Designing a minibinder for an Actinomycetes DUF2283 domain-containing protein

The target is a DUF2283 domain-containing protein from Actinomycetes.

Target sequence: MRISCDPEADAAMIYLVDLIKPGEAVEQVVVDDVPGPGELVLDFDASGRILAIEVIGASRLLPEGLVAGLEG

Starting binder sequence: MSKYMENLLKTIERIKEILEKIKKSPFKDKETVEFLEENIEILEKYAEELKSEDPEKVEDILLELISYGIDVLRKAARALYKAEKEEKQ

Here is the predicted structure of the unmutated complex.
Amino acid sequence: MRISCDPEADAAMIYLVDLIKPGEAVEQVVVDDVPGPGELVLDFDASGRILAIEVIGASRLLPEGLVAGLEG
Amino acid sequence: MSKYMENLLKTIERIKEILEKIKKSPFKDKETVEFLEENIEILEKYAEELKSEDPEKVEDILLELISYGIDVLRKAARALYKAEKEEKQ
Repeated sequence: MRISCDPEADAAMIYLVDLIKPGEAVEQVVVDDVPGPGELVLDFDASGRILAIEVIGASRLLPEGLVAGLEG
Repeated sequence: MSKYMENLLKTIERIKEILEKIKKSPFKDKETVEFLEENIEILEKYAEELKSEDPEKVEDILLELISYGIDVLRKAARALYKAEKEEKQ
């Protein structure tokens, strides 16, 4: 599991697999009814298995220590 | 209809759903709305043009369109966040 941050967008990507192959992510689900501002974008492969979670509003939605270490 | 076409159409619908939420916000950015509308139109045009084609022959194009749609969806979701953030201040 690997986490990558985009501080300008206040977004983080949580990769649940070591590698996402080109074309492997073919469907997204957006969860926008989280507490407060923010969204989750779930990435799925063709078999319906989750590959990654993008957290939009990462500074609000993720534990503070996790995001603080990744901000550059 | 192929699996990749189904996925592309689902992605387009999700972008449209987010756009409708953005349009209801008093904090919407007009340039962002125009960008999303333009890209939805492009995605729908290509999906319609490829719908009658042999799925095996256009698979690479469909995967490129899915990738394009995914990028637009992420931009739409990020724009929704900006509008929501302004409402909650």

All structures and binding effects described here are computed, not measured.

The first mutant changes I to V at position 66 and A to R at position 77, both in the binder's third helix. It is predicted to bind better and becomes the best design so far. V66 keeps the packing against target V26. Where alanine only grazed the surface, R77 forms a salt bridge with target E39, hydrogen-bonds to Q28 and lies against V41. This probably outweighs the salt bridges lost from binder K10 and K21, though neither mutation is tested alone.

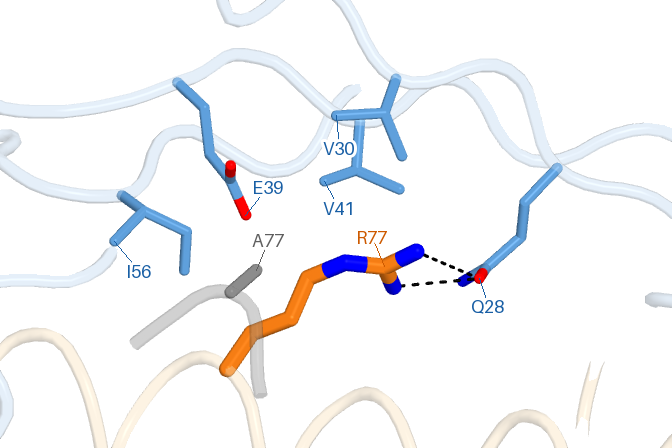
A to R at position 77 near target Q28, E39 and V41, with the old side chain gray, the new one orange and target residues blue. Throughout, dashed lines are the polar contacts of just the one model drawn; only those that persist from model to model count as bonds in the text.

Changing R to F at position 78 and Y to T at position 81 is predicted to diminish binding, so both are dropped. R78 pairs with target D6 and E54, while Y81 hydrogen-bonds to D10 and covers P37, I56 and G57. The mutant cannot be placed reliably, perhaps because phenylalanine lacks the charge and threonine the reach.

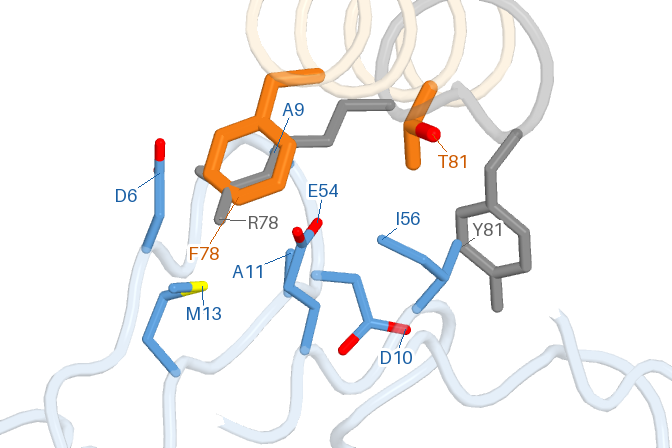
R to F at position 78 and Y to T at position 81, near target D6, D10, E54 and I56.

With S to E at position 67 and R to K at position 77, predicted affinity is much lower, and neither is kept. No dependable binding geometry emerges. Glutamate may be too large to replace S67, which hydrogen-bonds to the backbone of target G23, and lysine may not span Q28 and E39 as arginine does.

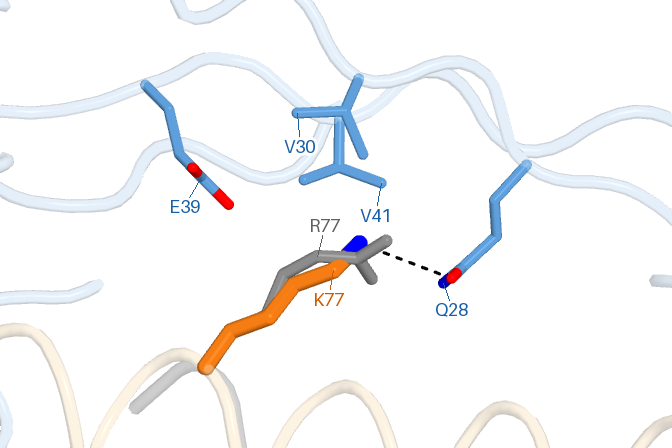
R to K at position 77, with target Q28, E39 and V41.

The next mutant, R to S at position 77 with R to E at position 78, is predicted to bind far worse and is discarded. Its position on the target is uncertain. The arginines pair with target E39, D6 and E54, so removing both and adding an acid plausibly turns attraction into repulsion.

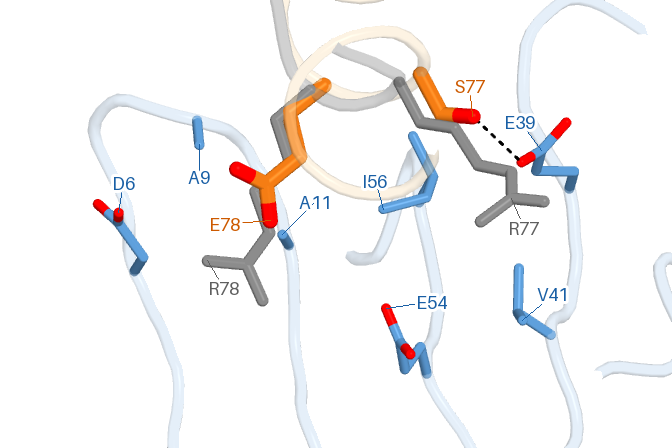
R to S at position 77 and R to E at position 78, near target D6, E39 and E54.

Changing E to M at position 64 is predicted to boost binding, and the mutation is kept. The glutamate had no lasting contact, whereas methionine rests against P22 in a target loop. A flexible, nonpolar side chain likely suits the proline ring and extends the interface.

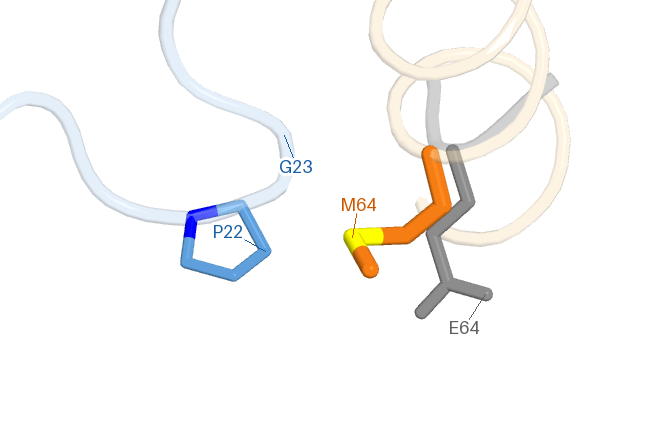
E to M at position 64, beside target P22 and G23.

For V to I at position 66 with R to G at position 77, the predicted effect is strongly negative, and both are set aside. The model finds no reliable placement. Isoleucine already packed against target V26 in the starting design, so glycine is the likelier cause: it cannot reach target E39 and tends to destabilize helices.

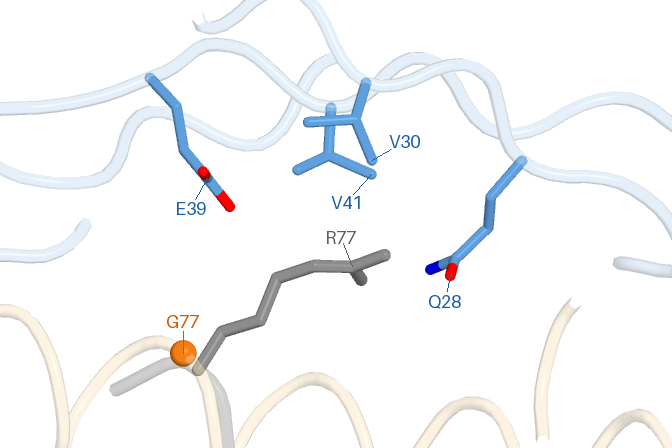
R to G at position 77, with target Q28, E39 and V41.

Combining L to E at position 63 with R to K at position 77 gives much lower predicted affinity, and neither is retained. The complex is again poorly defined. Glutamate replaces a leucine that touches target V26 and adds negative charge near an acidic surface. Both mutants containing K77 fare badly, but each carries a new glutamate too, so the cause stays ambiguous.

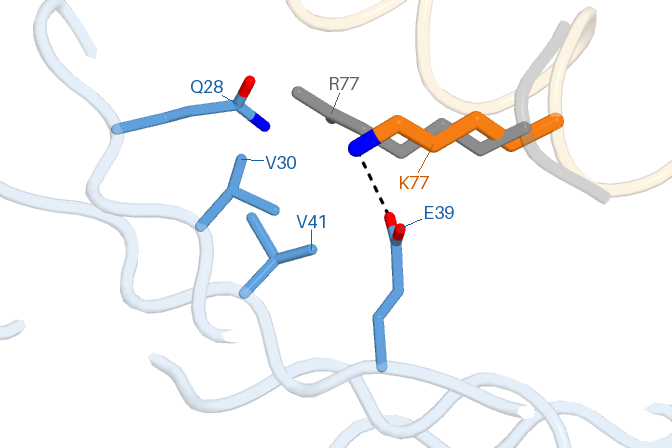
R to K at position 77, facing target Q28, V30, E39 and V41.

A mutant with only I to V at position 70 is predicted to bind far worse, so isoleucine stays. I70 lies along target strand residues V26, E27 and Q28, and valine no longer reaches E27. Such a large effect from one methyl group suggests that a close fit matters here.

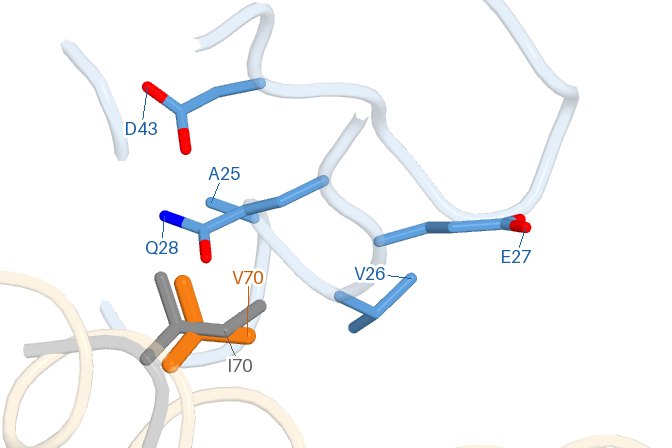
I to V at position 70, against target A25, V26, E27 and Q28.

With E to G at position 53 and L to K at position 63, the design is predicted to bind better, and both carry forward. Loop position 53 makes no persistent contact either way, and K63 touches target V26 as leucine did. Elsewhere, binder Y4 gains contact with V26, and R78 a salt bridge with target E54. A less negative binder may suit this acidic target, but the two mutations cannot be separated.

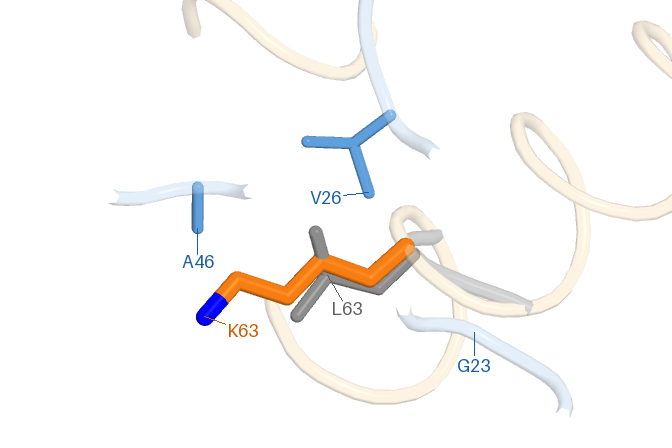
L to K at position 63, near target G23, V26 and A46.

Changing E to K at position 86 leaves predicted affinity about the same, and it is not adopted. Neither side chain engages the target from this late turn of the third helix, so added positive charge evidently does not help everywhere.

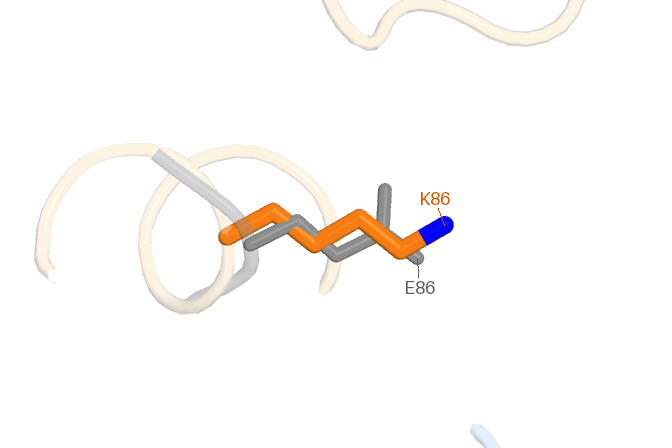
E to K at position 86, with no target residue close enough to be drawn.

The predicted effect of L to S at position 73 with K to A at position 88 is positive, making this the best design so far. Leucine merely brushed target Q28, while serine hydrogen-bonds to it. Binder R14 also gains a bond to the Q28 backbone, though K85 loses its salt bridge with target D10. Position 88 has no stable contact before or after, so S73 is the more plausible contributor.

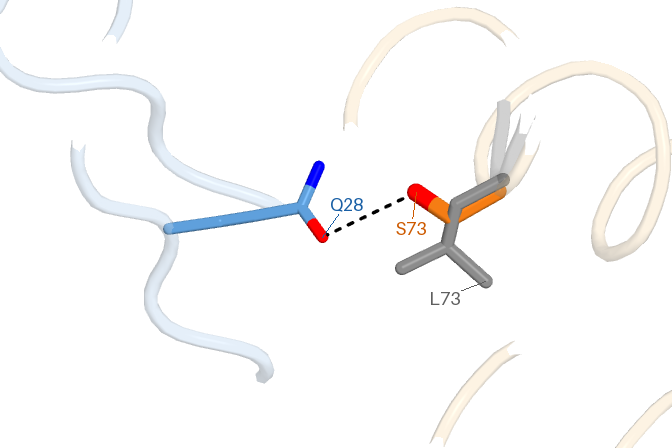
L to S at position 73, next to target Q28.

Changing R to K at position 78 is predicted to diminish binding, and arginine is retained. Lysine keeps the salt bridge with target D6 and the packing on A9 and A11, but loses E54. Binder R77 picks up E54, while S73 lets go of target Q28. Arginine's broad charged end seems better able to hold both acids at once.

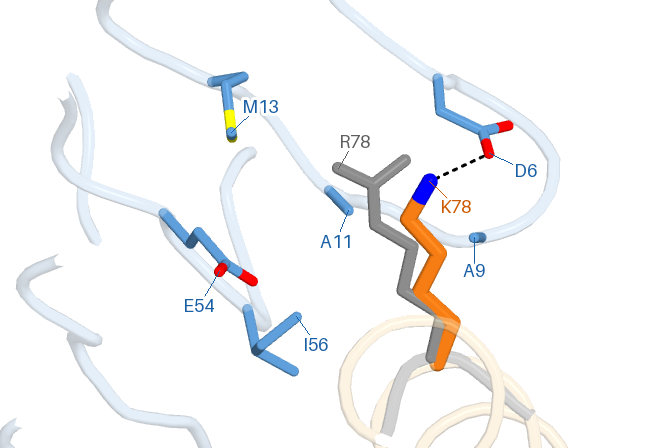
R to K at position 78, with target D6, A9, A11 and E54.

With T to V at position 11 and Y to K at position 81, predicted affinity is essentially unchanged, and neither is taken up. V11, in the first helix, only skims target Q28. K81 keeps contact with target D10 and I56, trading P37 and G57 for A9. Binder R77 switches from target E39 to E54, which R78 releases. A ring therefore seems dispensable at position 81, at least in this pairing.

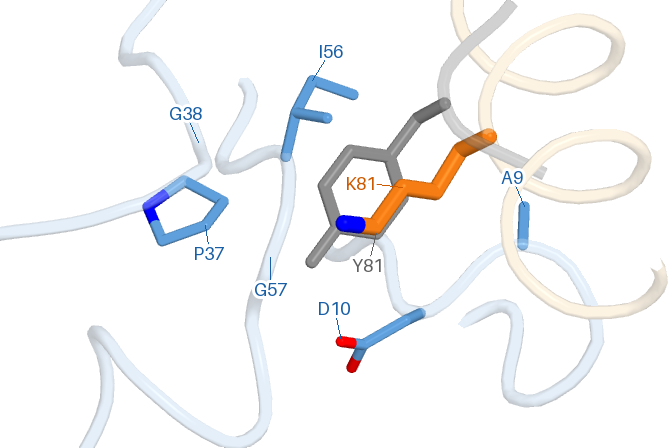
Y to K at position 81, among target A9, D10, P37, I56 and G57.

The mutant with S to F at position 67 and I to A at position 70 is predicted to bind far worse and is dropped. It settles into no trustworthy arrangement. Phenylalanine gives up serine's hydrogen bond and may crowd target G23, while alanine shortens position 70 even more than valine did.

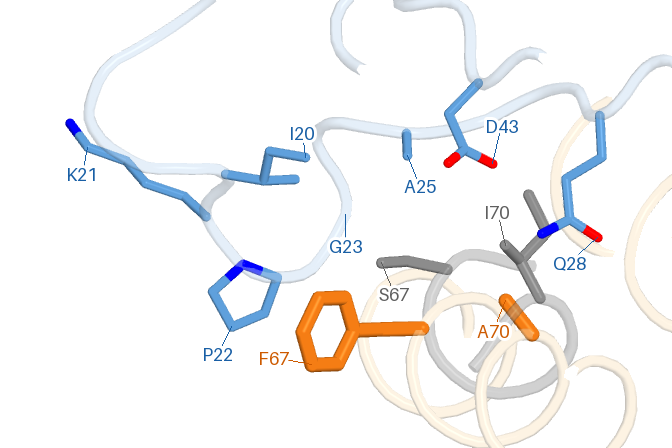
S to F at position 67 and I to A at position 70, near target G23, A25 and Q28.

Changing K to Y at position 63 and R to F at position 78 sharply lowers predicted affinity, so neither is kept. The placement is too uncertain to show whether tyrosine fits against target V26. Phenylalanine cannot pair with target D6 and E54, a likely cost given that even lysine falls short there.

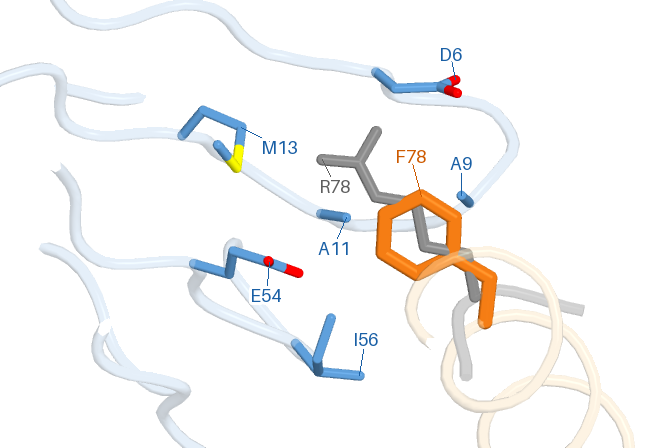
R to F at position 78, with target D6, A9 and E54.

For K to Q at position 63 with I to R at position 70, the predicted effect is strongly negative, and both are discarded. Q63 shifts from target V26 to G23, forming a backbone hydrogen bond. R70 gains a salt bridge with target D43 and still touches A25, but leaves V26, E27 and Q28. Binder V66, S67 and S73 also lose contacts, suggesting that the new bonds cannot replace the packing along this strand.

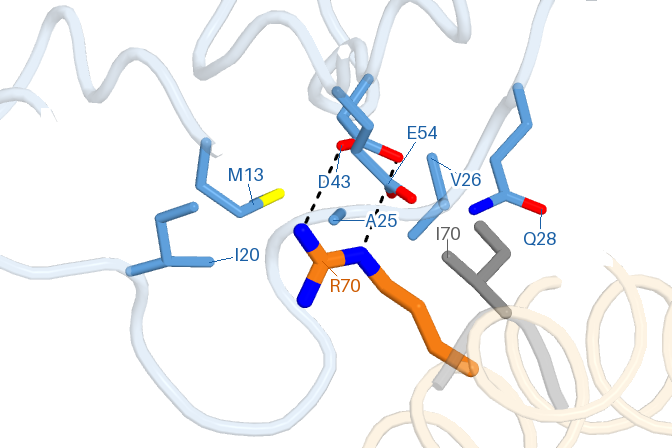
I to R at position 70, near target A25, V26, Q28 and D43.

The best design overall carries G53, K63, M64, V66, S73, R77 and A88. It is predicted to bind far better than the starting design, and its interface is modelled with confidence.

Final binder sequence: MSKYMENLLKTIERIKEILEKIKKSPFKDKETVEFLEENIEILEKYAEELKSGDPEKVEDILKMLVSYGIDVSRKARRALYKAEKEEAQ

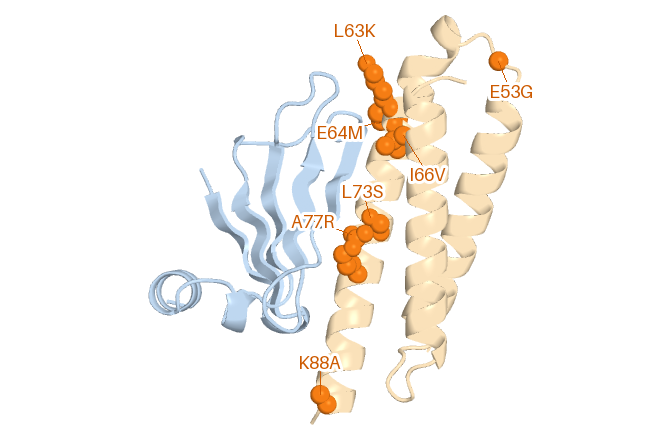
The final complex, with the target pale blue, the binder pale orange and side chains that differ from the start as orange spheres.

The predictions favor a third helix that combines close packing with well-placed arginines. Along target P22 to Q28, they favor isoleucine at binder position 70, methionine at 64 against P22, and small hydrogen-bonding serines at 67 and 73, although the serines are only tested alongside other mutations. Binder K63, V66 and Y4 surround target V26, while N7 and R14 bond to the backbone of that strand.

On the target's acidic face, the favored arrangement pairs binder R74 with D43 and E54, R77 with E39, and R78 with D6 and E54. R74 is never varied, and the evidence for R78 is the most direct. Position 81 appears to accept a long side chain, tyrosine or lysine, over target D10 and I56.

The predictions argue most clearly against shortening I70 or replacing R78, even with lysine. From paired mutations, they also discourage replacing R77, enlarging S67, putting arginine at 70, and placing glutamate at 63, 67 or 78.